# Designing a minibinder against a hemerythrin-like domain

The target is a hemerythrin-like domain-containing protein from Bacillaceae.

Target sequence: MAITGPALRHLDSHRSIHQGAYAEARDITDVMNRLFYDNRMEDCLKAANALVEYWETRVIAHADTEDEGFYKELLEKKPELTKEIHMFSRDHDLFRKIVADIKEEISEEEKVTKNMVNQFNALLIIKKHHNKGEEENLFTE

Starting binder sequence: NKLLEEAVKLIEQHENTTDPDEKQKLIVDILIVIKKLRYQYEQIDTSGMSDEEFAEYRKVLRLFARVFQKYRREFLGDDDQ

Folding the sequences together gives this model.
């Protein structure tokens, strides 16, 4: 994270938030994956619960504010971006659906399953592409 | 700050524990608390900060990142960061 000066802080903060969110999720997912394959299920579940909280509070809450505000303003001011904005909102819906599926499975199984591991990894892949798409289309200027 | 107090307590426990299994369990708890601290700190509104205040804020975020990576490396067994 590198922020300097007021004007640069606005641009770097947005970029830092997106990069930090992906990197932190990836780093914790790596820990969860290690715990899963070492069969340390109690700690693995702690890591999985922390990841769910992270996705909900850092990623999905931010996506909610974008869907309800920023994206609507962009659609009005730059209708040529309509396709891209709808695609980014679809990414947000995938985050919501996958996290909801993980939460439901945790409540049913009270452990981390291979399916959950696959779903956490899918979240990372989707987020990486989502971040790149936003950066290339919304913040090039 | 309850999260900071918890982090310090866990780190002290980790330093005072010699059983490898107990140390590993403490590392997981430390990683989780540091992640929450970093997120909590990132929610602070920086728009009113002086350049000096912002530089100090950035130093604290880098400290959280370094502490997180230190314990993550210990847990995973990586020698390079």
């Amino acid at each position: 994270m590198a922020i300097t000066g007021p004007a640069l802080r606005h641009l770097d903060s947005h970029r830092s938030i997106h990069q930090g969110a992906y990197a932190e999720a990836r780093d914790i997912t790596d820990v969860m994956n290690r715990l899963f394959y070492d069969n340390r299920m109690e700690d693995c579940l702690k890591a999985a619960n922390a990841l769910v909280e992270y996705w909900e509070t850092r990623v999905i809450a931010h996506a909610d504010t974008e869907d309800e505000g920023f994206y609507k303003e962009l659609l009005e001011k730059k209708p040529e971006l309509t396709k891209e904005i709808h695609m980014f909102s679809r990414d947000h819906d995938l985050f919501r659906k996958i996290v909801a599926d993980i939460k439901e499975e945790i409540s049913e199984e009270e452990k981390v399953t291979k399916n959950m591991v696959n779903q956490f990894n899918a979240l990372l892949i989707i987020k990486k592409h989502h971040n790149k798409g936003e950066e290339e289309n919304l913040f090039t200027e | 700050n309850k999260l900071l107090e918890e982090a310090v307590k866990l780190i002290e426990q980790h330093e005072n524990t010699t059983d490898p299994d107990e140390k590993q369990k403490l590392i997981v708890d430390i990683l989780i608390v540091i992640k929450k601290l970093r997120y909590q700190y990132e929610q602070i509104d920086t728009s009113g900060m002086s350049d000096e205040e912002f530089a100090e804020y950035r130093k604290v975020l880098r400290l959280f990142a370094r502490v997180f990576q230190k314990y993550r490396r210990e847990f995973l067994g990586d020698d390079d960061q």

Nothing here comes from measurement, as every structure and outcome is a computed prediction.

## The contact faces of binder helices 2 and 3

Does Y39H, in helix 2 of the starting binder, strengthen binding to the target?

Prediction: No, modelled binding stays about the same. Y39 hydrogen-bonds to the backbone of target T57 and rests against target T57 and R58. Histidine gives up R58 but still touches and hydrogen-bonds to T57, which may be enough. The starting design remains the baseline, the best design so far, on which each trial builds.

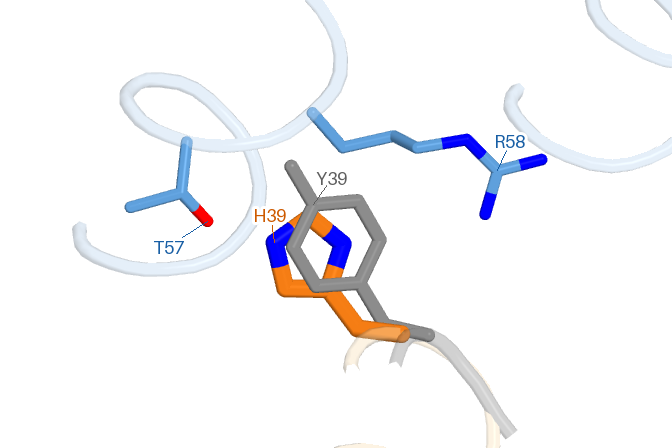
Y39H beside target T57 and R58, with the old side chain gray, the new one orange and target residues blue. Each close-up shows one of several predicted models, with close polar atoms joined by dashes; the text counts only contacts that most of the models share.

Does L76I, in binder helix 3, leave the target bound more firmly than the baseline does?

Prediction: No, less firmly in the model. Both residues make a backbone hydrogen bond to target R34, but leucine also lies against R34, whereas isoleucine meets target D30. Isoleucine branches closer to the backbone and may fit less well. New links from binder M49 and R58 to target R9 and D12 apparently do not compensate.

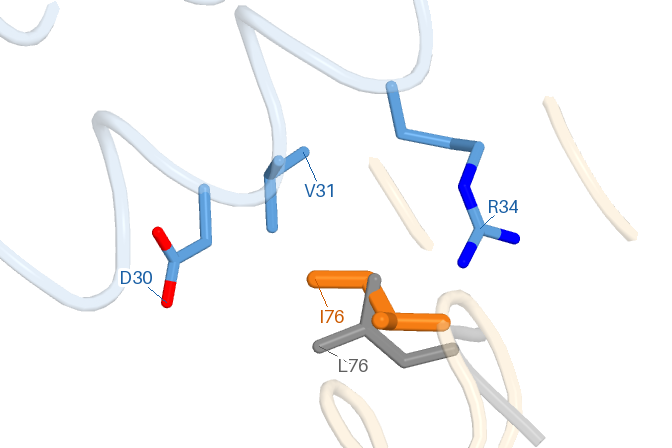
L76I with target D30, V31 and R34.

Can you tell whether F54W, also in binder helix 3, damages the interface?

Prediction: No, binding is expected to hold. Phenylalanine leans on target R9, while the larger tryptophan finds no lasting partner, suggesting that this contact contributes little.

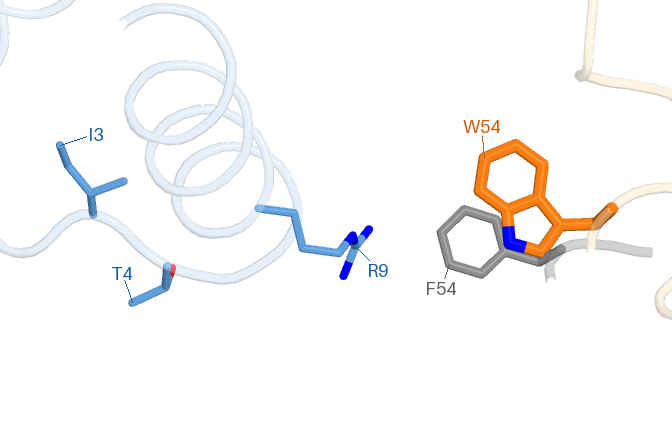
F54W near target I3, T4 and R9.

Could K25H, in binder helix 2, weaken the interaction with the target?

Prediction: Unlikely; it is predicted to strengthen it. Lysine's salt bridge with target E42 gives way to a hydrogen bond from histidine to target D43. Binder Q24 gains a hydrogen bond to target R40, and binder M49 a backbone one to target R9. The shorter side chain may let the helix settle better. K25H joins the baseline.

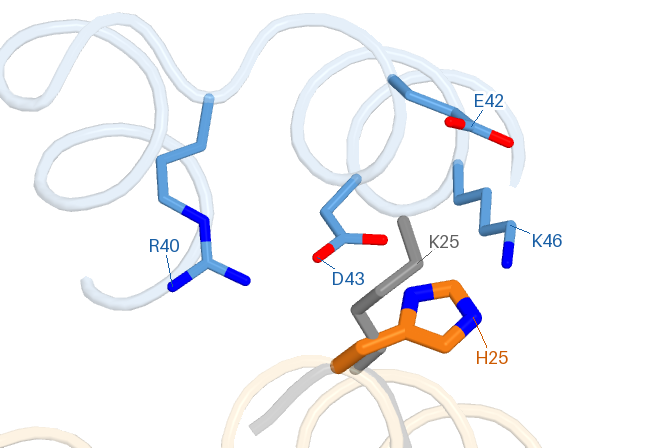
K25H among target R40, E42, D43 and K46.

## Along binder helix 2 and beside target D27

Do R38M in binder helix 2 and F68H in helix 3 together strengthen binding?

Prediction: No, computed binding gets weaker. Methionine cannot keep arginine's salt bridge with target E24, and histidine only grazes target D27, where phenylalanine covers both D27 and I28. Binder K35 also shifts from target Y54 toward D27, and binder Q69 loses its hydrogen bond to D27. Either mutation, or both, could be responsible.

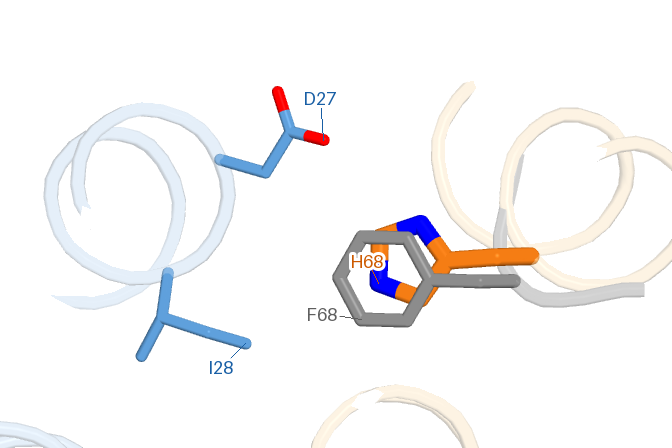
F68H with target D27 and I28.

Is the target held more firmly with Q43E, in binder helix 2, than with the baseline?

Prediction: No, about as firmly in the model. Neither glutamine nor glutamate makes a lasting target contact here. Elsewhere, binder H25 settles against target D43 and binder M49 loses its bond to target R9. The baseline is unchanged.

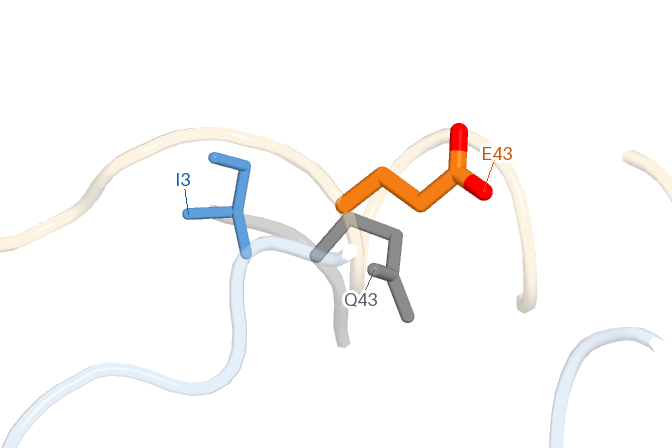
Q43E shown with target I3.

Would you say that K35M, in binder helix 2, damages the interface?

Prediction: No, binding is expected to benefit. Lysine forms a salt bridge and a hydrogen bond with target E24 and lies against target I28 and Y54. Methionine instead touches target A50, while binder D21 gains a salt bridge with target R40. A neutral side chain plausibly suits this largely nonpolar patch, since burying a charge is costly. K35M is carried forward.

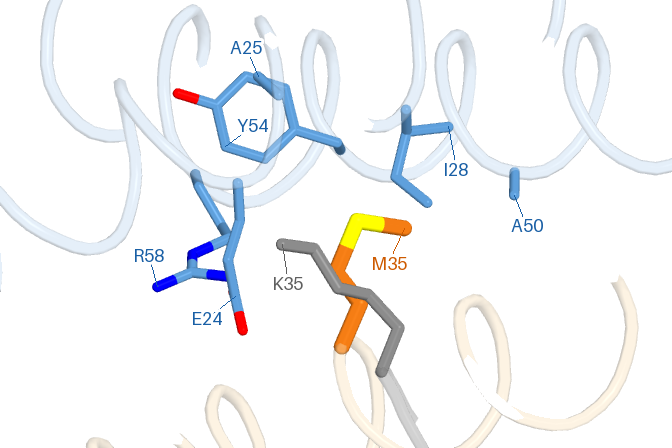
K35M among target E24, A25, I28, A50, Y54 and R58.

Could E42V, further along binder helix 2, weaken the interaction?

Prediction: Unlikely; computed binding stays similar. Glutamate touches target I17 and forms a salt bridge with target R58, whereas valine simply rests against that arginine. Nonpolar contact may offset the lost charge pair in this setting.

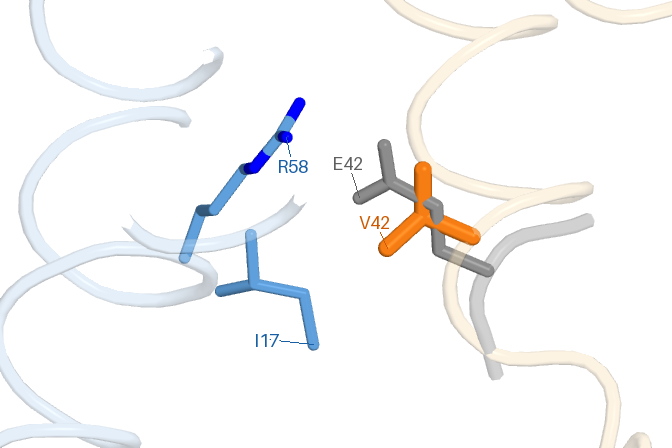
E42V with target I17 and R58.

Does the binder mutation Y39E strengthen binding?

Prediction: No, predicted binding is little changed. Glutamate hydrogen-bonds to target T57 and lies against target R58, without a salt bridge despite their opposite charges. As with histidine, a smaller polar residue seems able to do much of tyrosine's job.

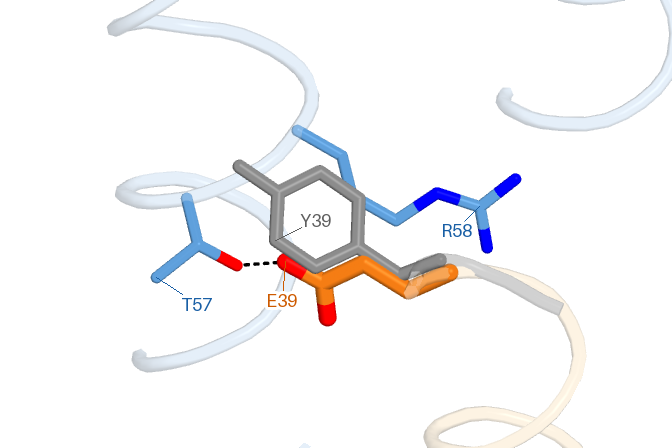
Y39E beside target T57 and R58.

## The binder's loop and its flanking helices

Does H25Y, in binder helix 2, leave the target more firmly bound?

Prediction: No, less firmly in the model. Tyrosine presses against target R40 and D43 but lacks histidine's hydrogen bond to D43. Lysine lacks it too, which suggests that this bond matters more than having a ring.

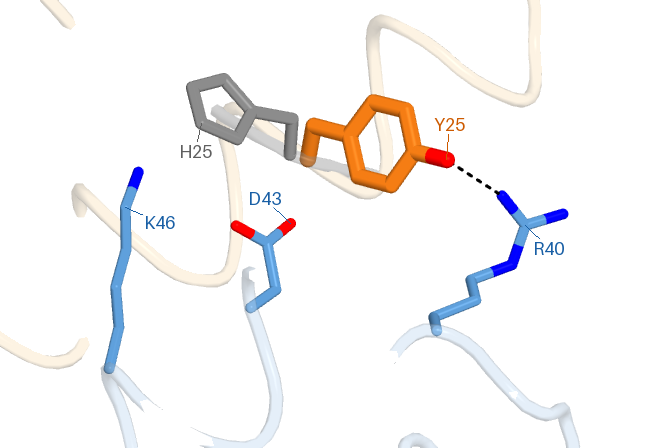
H25Y with target R40, D43 and K46.

Can you tell whether T46G, in the loop between binder helices 2 and 3, harms the interface?

Prediction: No, binding is expected to hold. Threonine only brushes target H10, and glycine only brushes target R9, so removing the side chain probably sacrifices little.

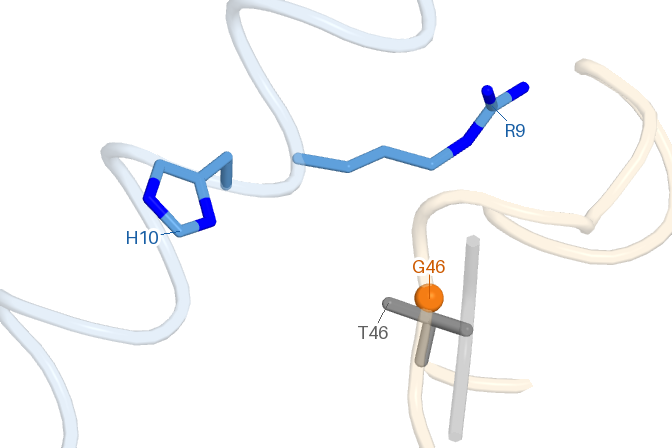
T46G near target R9 and H10.

Could H25K and Y39F, both in binder helix 2, weaken the interaction?

Prediction: Yes, the pair is predicted to weaken it. Lysine loses the hydrogen bond to target D43 and makes only glancing contacts. Phenylalanine stays against target T57 and R58 but has no hydroxyl to bond with the T57 backbone. Links from binder D21 and F75 to target R40 and R34 also break. The earlier K25H result casts suspicion on lysine, although this trial cannot separate the mutations.

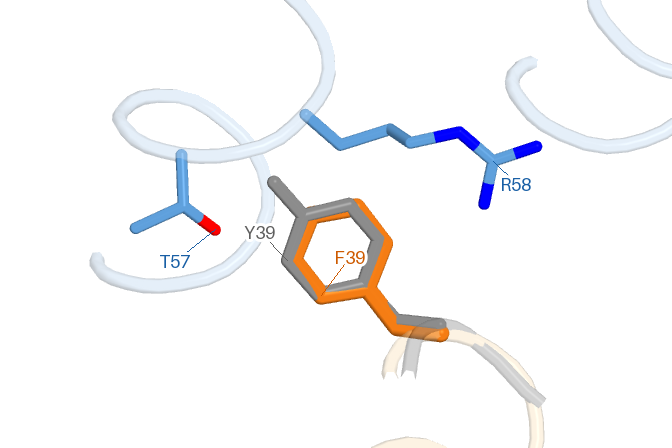
Y39F beside target T57 and R58.

Do S50D in the binder's loop and R58S in its helix 3 strengthen binding?

Prediction: No, modelled binding stays about the same. Aspartate just reaches target R9, while serine at position 58 drops a faint contact with target S13. Both positions appear peripheral. The salt bridge from binder D21 to target R40 disappears without evident cost.

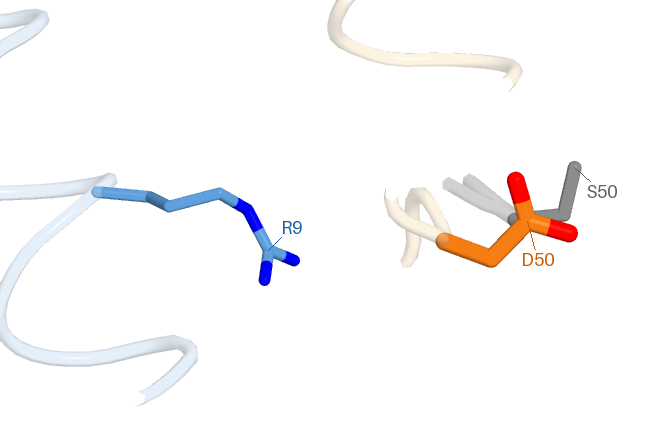
S50D near target R9.

With the binder mutation R58K, is the target held more firmly than with the baseline?

Prediction: No, about as firmly in the model. Lysine preserves the positive charge but loses arginine's slight touch on target S13, which seems dispensable.

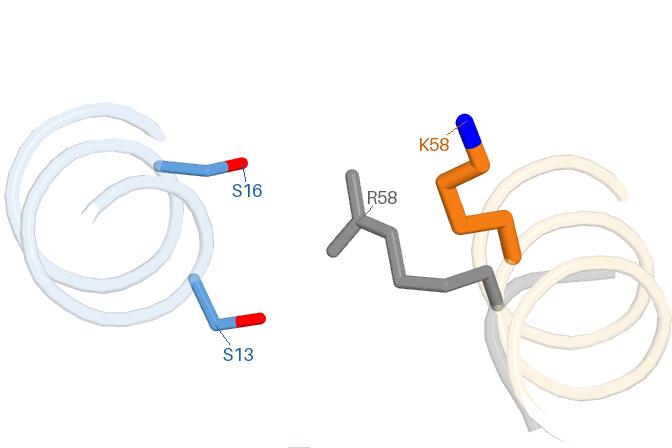
Binder R58K near target S13 and S16.

Would you expect Q69K, in binder helix 3, to damage the interface?

Prediction: No, computed binding holds. Glutamine hardly reaches target D27 in this baseline, and lysine forms no stable pair with it. An opposite charge nearby does not guarantee a salt bridge. Binder D21 again lets go of target R40.

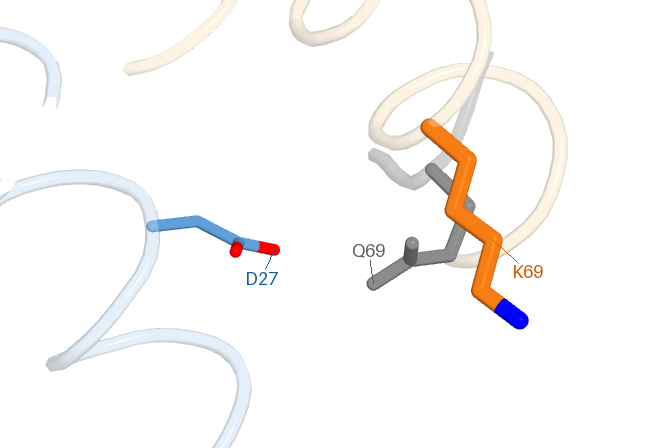
Q69K near target D27.

## Around target I28 and R58, and out toward S13

Could Y39F and Q43E together, in binder helix 2, weaken the interaction?

Prediction: Unlikely; they are predicted to strengthen it. Phenylalanine leaves target T57 to lie against target E53, Y54 and R58. Glutamate forms a salt bridge with target R58, where glutamine has no steady partner, and binder R38 gains contact with target A21. Q43E alone makes little difference on an earlier baseline, and Y39F is never tried alone, so cooperation is possible but unproven. Both enter the baseline.

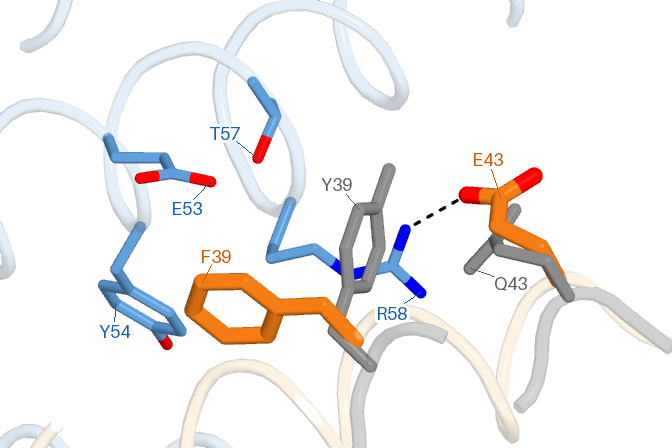
Y39F and Q43E with target E53, Y54, T57 and R58.

Does M35K, restoring the binder's original lysine, strengthen binding?

Prediction: No, predicted binding gets far weaker. Methionine now nestles against target E24, I28 and A50, and lysine keeps only I28, with no salt bridge. Binder R38 also loses target G20 and A21, binder F39 loses target E53, and binder E42 comes near the like-charged target E24. Together with K35M, this suggests that lysine's charge fits poorly here and unsettles its neighbors.

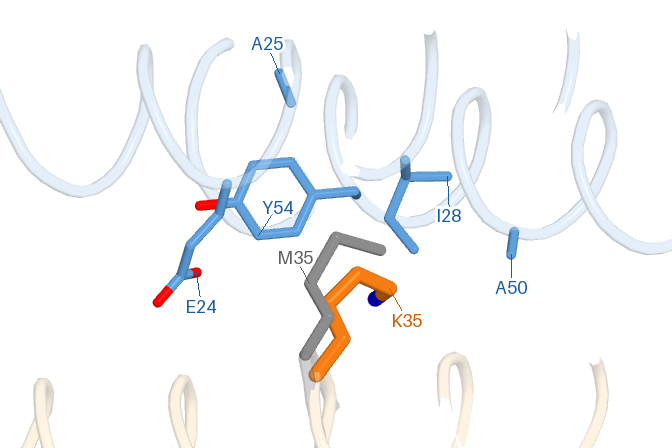
M35K among target E24, A25, I28, A50 and Y54.

Does the binder mutation E42T leave the target bound more firmly?

Prediction: No, less firmly in the model. Threonine trades the salt bridge with target R58 for a hydrogen bond and packing, and loses target I17. Contacts shift along the helix, with binder R38 leaving target G20 and A21. Because valine is tolerated on an earlier baseline, the lost salt bridge alone does not explain the result.

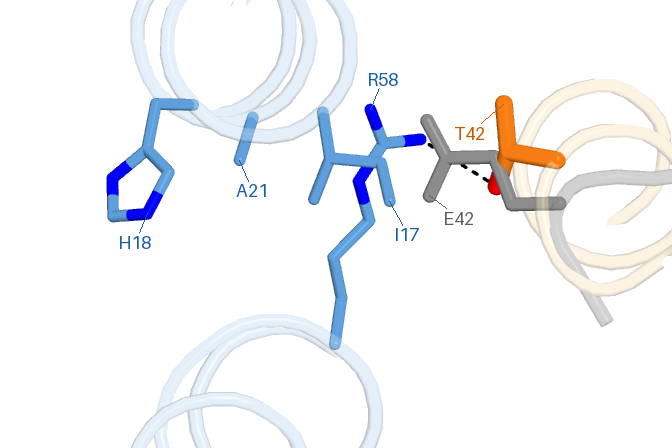
E42T with target I17, H18, A21 and R58.

Can you tell whether R58E, in binder helix 3, damages the interface?

Prediction: No, binding is expected to hold. Neither side chain engages the target steadily, which probably explains why even reversing the charge matters little. The baseline keeps its arginine.

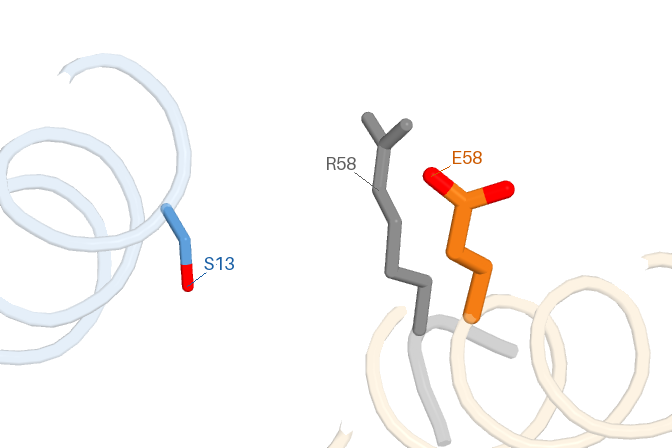
Binder R58E near target S13.

## The whole interface

The best design carries K25H, K35M, Y39F and Q43E. It is predicted to bind far better than the starting design, and its interface is modelled with confidence.

Final binder sequence: NKLLEEAVKLIEQHENTTDPDEKQHLIVDILIVIMKLRFQYEEIDTSGMSDEEFAEYRKVLRLFARVFQKYRREFLGDDDQ

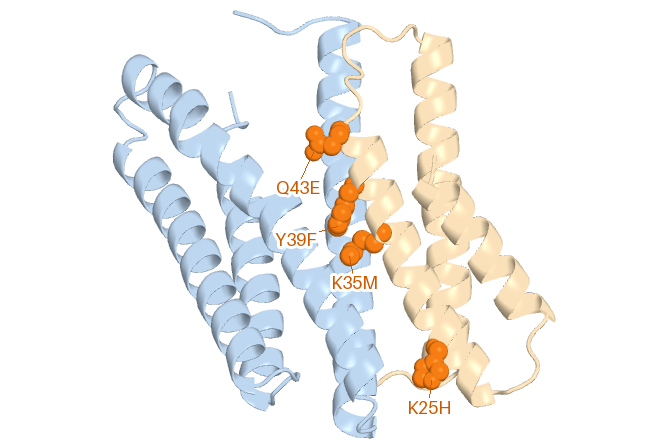
The final complex, with the target pale blue, the binder pale orange and side chains that differ from the start as orange spheres.

Along binder helix 2, the predictions favor histidine at position 25, hydrogen-bonding to target D43, and a flexible nonpolar methionine at 35, against target I28 and A50. They also favor F39 and E43 as a pair, the ring beside target Y54 and the acid joining binder E42 around target R58. Binder V28 and I32 add nonpolar contact, and binder D29 and K36 pair with target K46 and E53, though no trial tests these positions.

On helix 3, the predictions favor leucine at 76 against target R34. Aromatic binder F68 against target I28 and positive binder R38 against target E24 also look worth keeping, although they are only tested together. Mutations at binder positions 46, 50, 54, 58 and 69 change predicted binding little.

The main thing to avoid is lysine at binder position 35. The predictions also disfavor lysine or tyrosine at 25, isoleucine at 76, threonine at 42 in the final setting, and R38M combined with F68H.